# Editing an antibody against the monooxygenase YgiN

A phenylalanine, set in a helix among charged neighbours, is the lone aromatic residue of this site on quinol monooxygenase YgiN from Actinomycetes. The binder is an antibody Fv with a heavy chain (HC) and a light chain (LC), each numbered sequentially. Every structure and binding outcome here is predicted by computer, and none is measured.

Target: MQVMIRCKVKPDEVARNLELLETVYEELESVQPDGLRYATFQLEDKVTFVAFVEMEDGPGVLRPLEAFQRYRATLDERCDEPSVMTMLHEVGSYRFH

Starting design: VH: QVQLQQSGPRLVRPSQTLSLTCAISGDSITNPEFPWNWIRQSPSRGLEWLGYTIYLGSFYNDYAVSVKSRITVNPDTSRNQFTLQLNSVTPEDTALYYCARNKQYGPLKYWGQGTLVTVSS VL: QSALTQPASVSGSPGQSITISCTGTSSDVMKLDGVSWYQQHPDKAPKVLLYYVSIRISGVSSRFSGSKSGNTASLTISGLQAEDQADYHCSSPSKTEPFVFGGGTKLTVL

Here is the predicted structure of the unmutated complex.
Amino acid sequence: MQVMIRCKVKPDEVARNLELLETVYEELESVQPDGLRYATFQLEDKVTFVAFVEMEDGPGVLRPLEAFQRYRATLDERCDEPSVMTMLHEVGSYRFH
Amino acid sequence: QVQLQQSGPRLVRPSQTLSLTCAISGDSITNPEFPWNWIRQSPSRGLEWLGYTIYLGSFYNDYAVSVKSRITVNPDTSRNQFTLQLNSVTPEDTALYYCARNKQYGPLKYWGQGTLVTVSS
Amino acid sequence: QSALTQPASVSGSPGQSITISCTGTSSDVMKLDGVSWYQQHPDKAPKVLLYYVSIRISGVSSRFSGSKSGNTASLTISGLQAEDQADYHCSSPSKTEPFVFGGGTKLTVL
């Protein structure tokens, strides 16, 4: 299944949010979990973050990812607008791995 | 105001199936922000997480290793409730059973009232 | 034995500060960064006080605070009051389960 996560981070927490995300992607590169695709984007306003996540067998693949757990557990505390998760239905894709 | 109301039998014989229901008011079982959990508590083992169900376009379940072979959590969207089924019970399954909700990656903030289940002949 | 170890009991007098420890004993426990603390009065469901080590749930008294060092998380209750007499449980995620609980600590006030 595919989800989008959107949040608006407090301006003075943006540097910390990027630091935590760096550790998330270092962990993903090290563990290389099967059945997970994950991309995070910072919008032009510099405070809005959007992530796209695809999980073949549900959310269990994320459980052993310690940096991911740390990032997500405190995310809403860093936000002016807490995270919102939206379910996605793929309409099409081109070269998006 | 999310509320969790538990129901089910309080006495179960060994080898039978323990079945408990948790009815949800104030939110939907299909809200993707919230896993819906079962926890039990006994004097010998303290609090134990048993499993959850979460709706992410469909229902996904996860279970504690210690009970994984015997447990099922069944969501029911039409009644806005979820049921614990624990098969082949023994007296060691005697405990106070709770349903509870957390926000994903957060703590268990909302708890049902608890149901004491005794497993004996 | 639980992967999280708590003392079975602690005691203190009104007005004192007490600390309850929660120590990870297994590599499966995720360094205690995700530790939560629950208070449980007799015949009541647990009530979460703190999560992510030190973040207080809205409405919880500032007399409750949390910290960690290495593989040990601590709940500190300052200005101890009679109503603080209860059981206290820590929890943390592991690599296989979202909630691993400590064995619990009975706090006796005076």

In the starting model, the HC loops reach target Met1, Pro59, Phe68 and Met85, while the LC lies along the stretch from target Arg63 to Glu77. Each mutant is made from the best design so far and compared with it.

## HC Tyr105Arg / LC Glu97Gln

What happens when CDR-H3 gains a positive charge and CDR-L3 loses a negative one?

Prediction: A much weaker binder is expected. HC Tyr105 rests against target Phe68, Gln69 and Arg72, and LC Glu97 grazes target Arg63, but the mutant cannot be placed reliably. Repulsion from target Arg72 is plausible, though neither edit is tested alone.

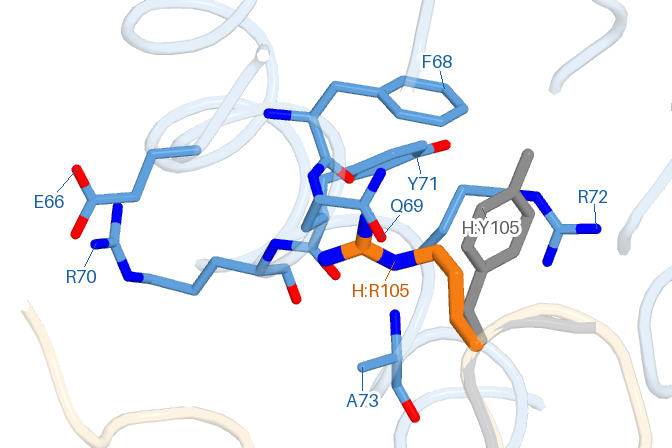
HC Tyr105Arg is overlaid on the earlier pose near target Phe68 and Arg72, with the old side chain gray, the new one orange and target residues blue. Each close-up shows one of several predicted models, with close polar atoms joined by dashes; the text follows the consensus of the predictions, so the two can differ.

## HC Tyr60Phe

Does this CDR-H2 tyrosine need its hydroxyl?

Prediction: Modelled binding is unchanged. Both rings lie against target Met1, Asp57, Gly58 and Pro59, so the hydroxyl seems dispensable.

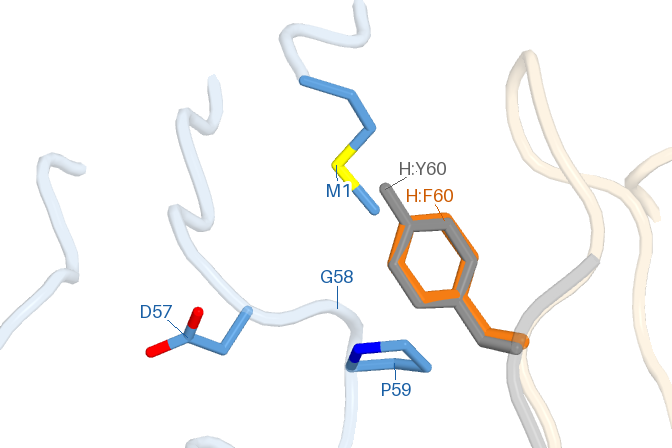
HC Tyr60Phe is shown with target Met1 and Asp57 to Pro59.

## HC Gln104Leu

How does a nonpolar side chain fare here in CDR-H3?

Prediction: Expected binding stays level. The residue trades a faint contact with target Met85 for packing on Pro59. Nearby, HC Tyr105 gains a hydrogen bond to that proline's backbone, but HC Lys103 nears the like-charged target Arg72, so gains and costs may cancel.

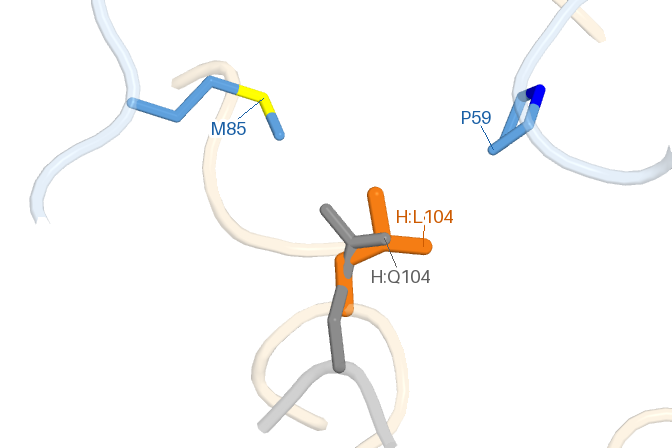
HC Gln104Leu appears with target Pro59 and Met85.

## LC Thr96Asp

What does an extra acid in CDR-L3 do?

Prediction: It leaves predicted binding about the same. Threonine only brushes target Arg63. Aspartate hydrogen-bonds to it, but through its own backbone, so the new charge forms no salt bridge.

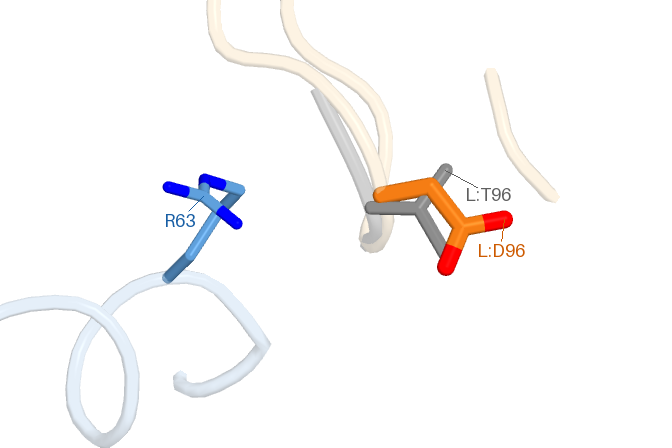
LC Thr96Asp is drawn beside target Arg63.

## LC Thr96Trp

What about a bulky ring at the same position?

Prediction: Computed binding is again unchanged. Tryptophan, like threonine, scarcely reaches target Arg63, suggesting a tolerant spot at the rim of the interface.

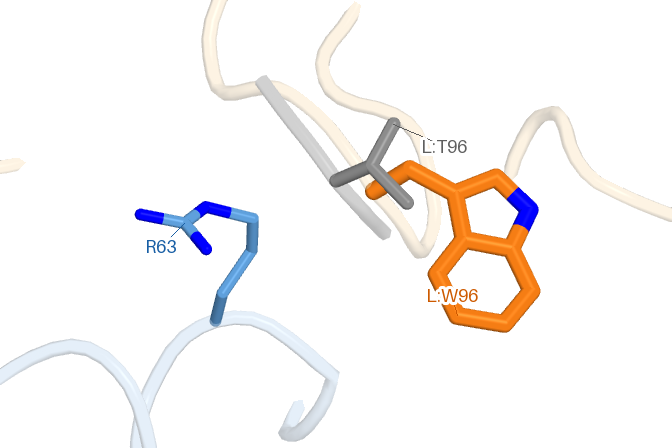
LC Thr96Trp is drawn beside target Arg63.

## HC Lys103Leu / LC Asp33Tyr

Can uncharged residues replace these charges in CDR-H3 and CDR-L1?

Prediction: Modelled binding is greatly reduced. The edits remove the salt bridges from HC Lys103 to target Asp76 and from LC Asp33 to target Arg70, and no dependable binding geometry emerges. Lost charge pairing is a likely cause, but each edit's share is unknown.

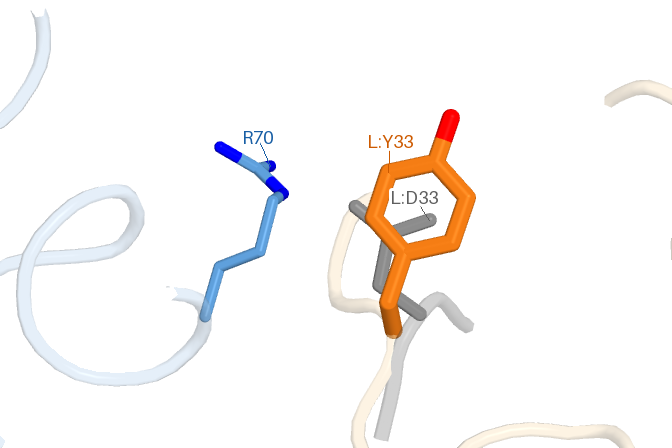
LC Asp33Tyr is overlaid on the earlier pose near target Arg70.

## HC Tyr105Ser / LC Asp33Thr

What follows from small polar residues in these same loops?

Prediction: Expected binding holds steady. Serine gives up target Phe68 and Gln69, keeps Arg72 and adds Ala73, while threonine loses the salt bridge to target Arg70. That bridge appears expendable, at least in this combination.

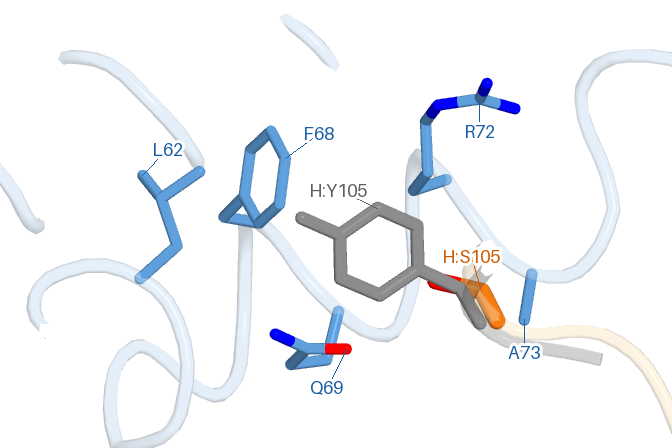
HC Tyr105Ser is shown with target Phe68, Gln69, Arg72 and Ala73.

## HC Tyr105Phe

Does the hydroxyl matter on this CDR-H3 ring?

Prediction: Without it, predicted binding is improved, and this mutant replaces the starting design as the best so far. Phenylalanine keeps target Phe68, Gln69 and Arg72 and adds Leu62 and Ala73. A wholly nonpolar ring probably settles more easily among these largely hydrophobic surfaces, with no hydroxyl needing a partner.

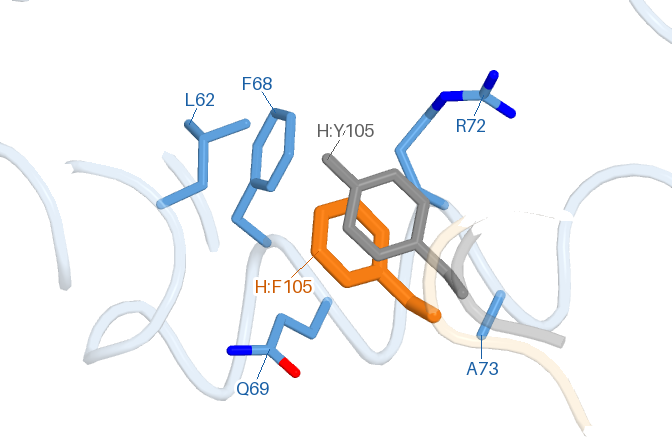
HC Tyr105Phe sits among target Leu62, Phe68, Gln69, Arg72 and Ala73.

## HC Tyr60Gln

Can a flexible amide stand in for the CDR-H2 ring?

Prediction: This mutant is expected to be a far weaker binder. Tyrosine covers target Gly58 and Pro59, whereas glutamine finds no lasting contact. Glycine and proline offer a shallow surface that likely suits a flat ring.

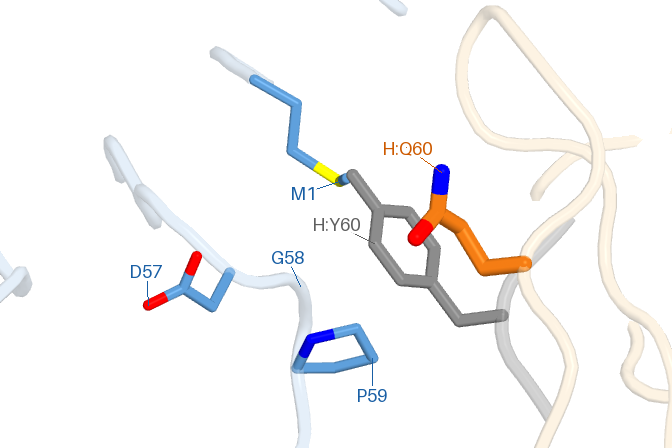
HC Tyr60Gln appears with target Met1 and Asp57 to Pro59.

## HC Gly57Ile

What if this CDR-H2 glycine acquires a branched side chain?

Prediction: Computed binding is sharply reduced. Glycine hardly meets target Met87, while isoleucine packs against both Met1 and Met87, so the contacts do not explain the result. The loop may need a backbone shape that favors glycine.

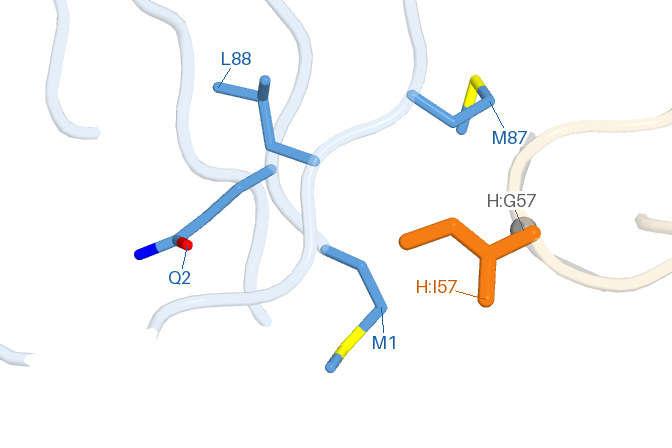
HC Gly57Ile is shown with target Met1, Gln2, Met87 and Leu88.

## HC Glu33Asp / HC Ile54Leu

How do conservative edits in CDR-H1 and CDR-H2 combine?

Prediction: A stronger binder is expected, and both edits are carried forward. The shorter acid loses a salt bridge to target Arg72, keeps its packing on Met85 and its hydrogen bond to that residue's backbone, and adds Val84. HC Lys103 also gains a hydrogen bond to the backbone of target Ser83. Leucine, like isoleucine, only skims target Pro59. A closer fit along the target strand may be responsible, but neither edit can be credited alone.

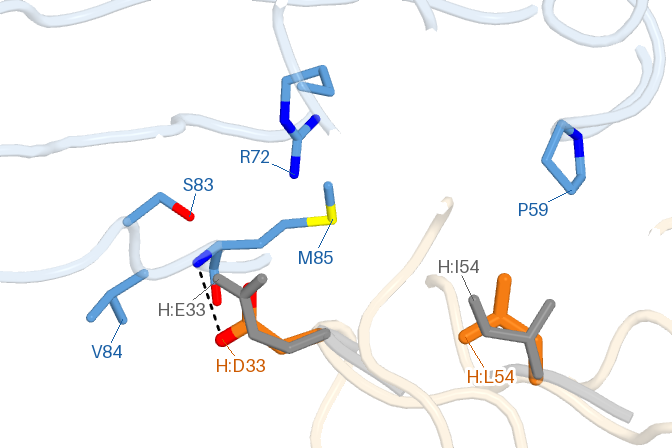
HC Glu33Asp / HC Ile54Leu is shown with target Pro59, Arg72 and Ser83 to Met85.

## HC Tyr60Asn / LC Pro93Tyr

What if CDR-H2 loses a tyrosine while CDR-L3 gains one?

Prediction: Modelled binding falls steeply. Asparagine lets go of target Gly58 and Pro59 and only just reaches Met1. The new LC tyrosine rests on target Gln69, which proline merely grazes, but this apparently does not compensate.

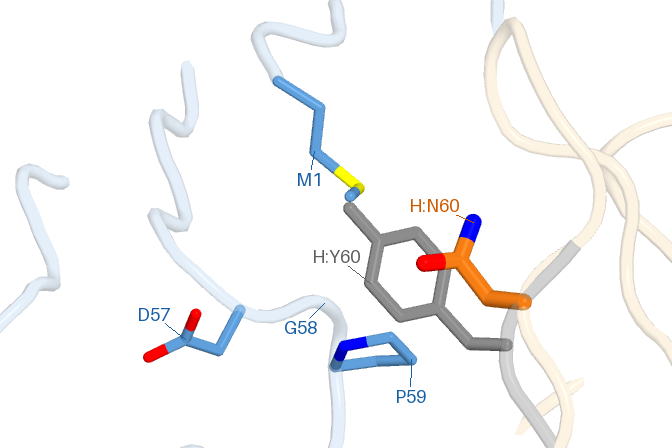
HC Tyr60Asn is drawn with target Met1 and Asp57 to Pro59.

## LC Asp33Gln / LC Tyr52His

How do an amide in CDR-L1 and a smaller ring in CDR-L2 fare?

Prediction: Together they reduce predicted binding. Glutamine turns the salt bridge with target Arg70 into a hydrogen bond. Histidine still lies against target Arg70 and Thr74 but loses Ala73 and tyrosine's hydrogen bond to Arg70. A looser hold on this helix may explain the decline.

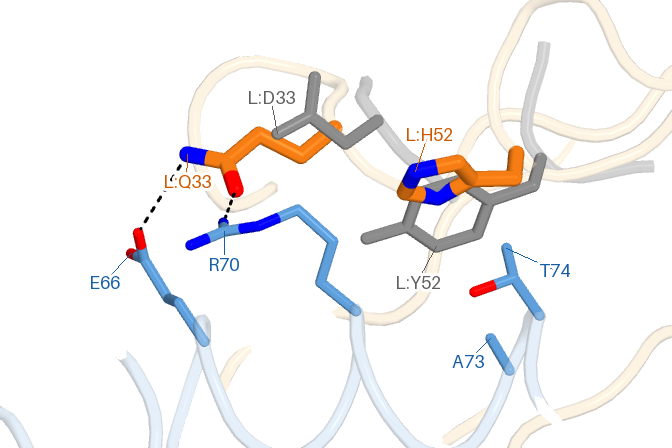
LC Asp33Gln / LC Tyr52His appears with target Glu66, Arg70, Ala73 and Thr74.

## HC Tyr60His / LC Pro93Tyr

What if histidine in CDR-H2 accompanies the CDR-L3 tyrosine?

Prediction: Expected binding matches the best design so far, which stays in place. Histidine keeps target Met1 and exchanges Gly58 and Pro59 for Asp57, while LC Tyr93 again meets target Gln69. This mutant differs from the earlier asparagine pair only at HC position 60, which supports a preference for a ring there.

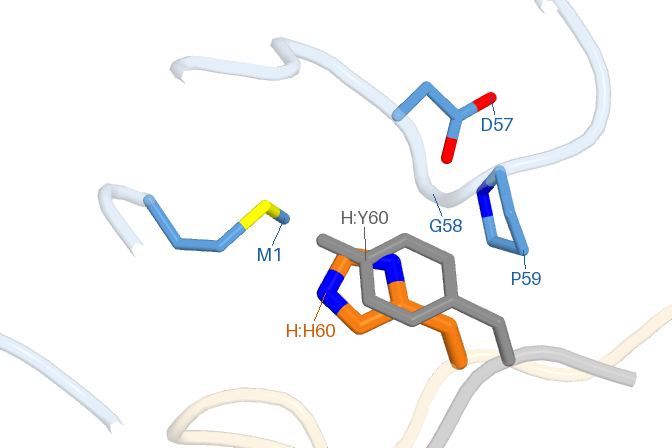
HC Tyr60His is shown with target Met1 and Asp57 to Pro59.

## HC Tyr60Asn / LC Lys31Ala

How does the CDR-H2 asparagine behave alongside a trimmed CDR-L1 lysine?

Prediction: The mutant is expected to be a weaker binder. Tyrosine's packing gives way to glancing contacts with target Met1, Asp57 and Gly58. LC Lys31 has no stable partner and alanine just brushes target Glu66, so the missing ring is the likelier cause.

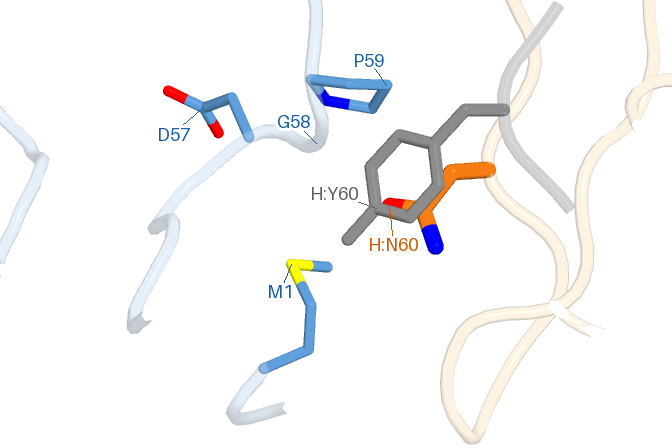
HC Tyr60Asn appears beside target Met1 and Asp57 to Pro59.

## HC Phe105Glu

What does an acid do in place of the CDR-H3 ring?

Prediction: Computed binding is reduced. Glutamate retains target Phe68, Gln69, Arg72 and Ala73, but loses Leu62 and forms no salt bridge with Arg72. Partly burying an unpaired charge is probably costly.

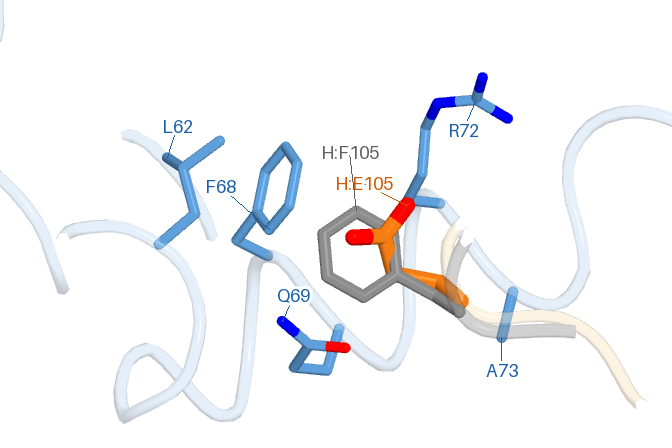
HC Phe105Glu is drawn with target Leu62, Phe68, Gln69, Arg72 and Ala73.

## HC Tyr60Phe

Does the CDR-H2 hydroxyl matter now that other HC residues have changed?

Prediction: Modelled binding is essentially unchanged, and tyrosine stays. Either ring covers target Met1, Gly58 and Pro59, again suggesting that the aromatic face does the work.

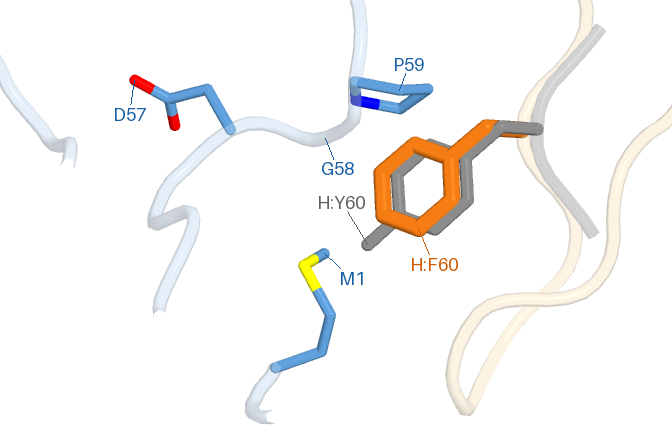
HC Tyr60Phe sits beside target Met1 and Asp57 to Pro59.

## LC Tyr51Ile

What happens when a framework tyrosine becomes smaller and aliphatic?

Prediction: Expected binding is improved, and the edit is kept. Tyrosine leans on and hydrogen-bonds to target Glu77, whereas isoleucine packs against Thr74. Target Glu77 now forms a salt bridge with HC Lys109 and a hydrogen bond with the backbone of LC Ser58. Removing the ring may free the acid for these partners.

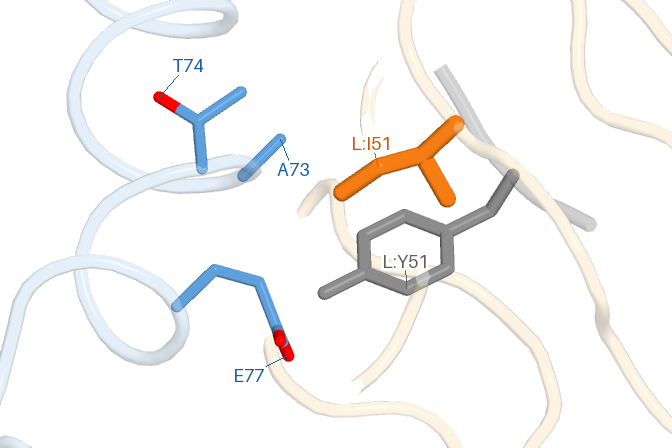
LC Tyr51Ile is shown with target Ala73, Thr74 and Glu77.

## HC Glu33Asp / HC Ile54Leu / HC Tyr105Phe / LC Tyr51Ile

The best design overall carries these four edits. It is expected to be a much stronger binder than the start, and its interface is modelled with confidence.

Final design: VH: QVQLQQSGPRLVRPSQTLSLTCAISGDSITNPDFPWNWIRQSPSRGLEWLGYTLYLGSFYNDYAVSVKSRITVNPDTSRNQFTLQLNSVTPEDTALYYCARNKQFGPLKYWGQGTLVTVSS VL: QSALTQPASVSGSPGQSITISCTGTSSDVMKLDGVSWYQQHPDKAPKVLLIYVSIRISGVSSRFSGSKSGNTASLTISGLQAEDQADYHCSSPSKTEPFVFGGGTKLTVL

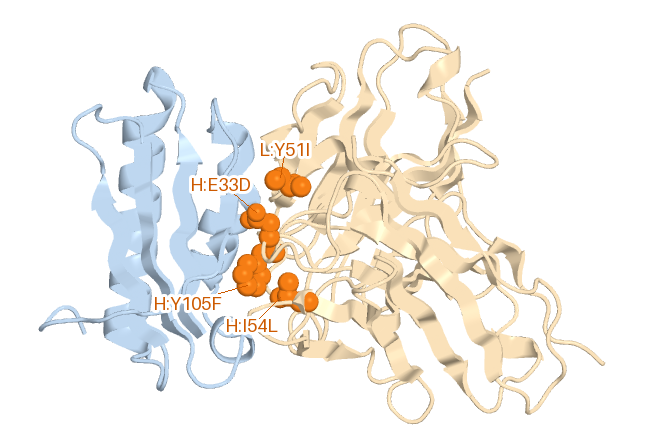
The final complex shows the target in pale blue and the binder in pale orange, with the edited side chains as orange spheres.

## What this target wants from a binder

The predictions favor two aromatic anchors. One is phenylalanine at HC 105, against target Leu62, Phe68 and Ala73. The other is a ring at HC 60, where tyrosine or phenylalanine covers target Met1, Gly58 and Pro59.

Around them, the favored design places HC Asp33 along target Val84 and Met85, an edit tested only together with HC Leu54. It pairs HC Asp62, Lys103 and Lys109 with target Arg63, Asp76 and Glu77, respectively. On the LC, aliphatic Ile51 and Ile55 and aromatic Tyr52 cover the helix around target Thr74.

The predictions disfavor amides at HC 60, a charge at HC 105 and isoleucine in place of HC Gly57. They also caution against replacing HC Lys103 or LC Tyr52, although each is edited only alongside LC Asp33. Added contact alone does not reliably improve predicted binding: every step forward here includes making a side chain smaller.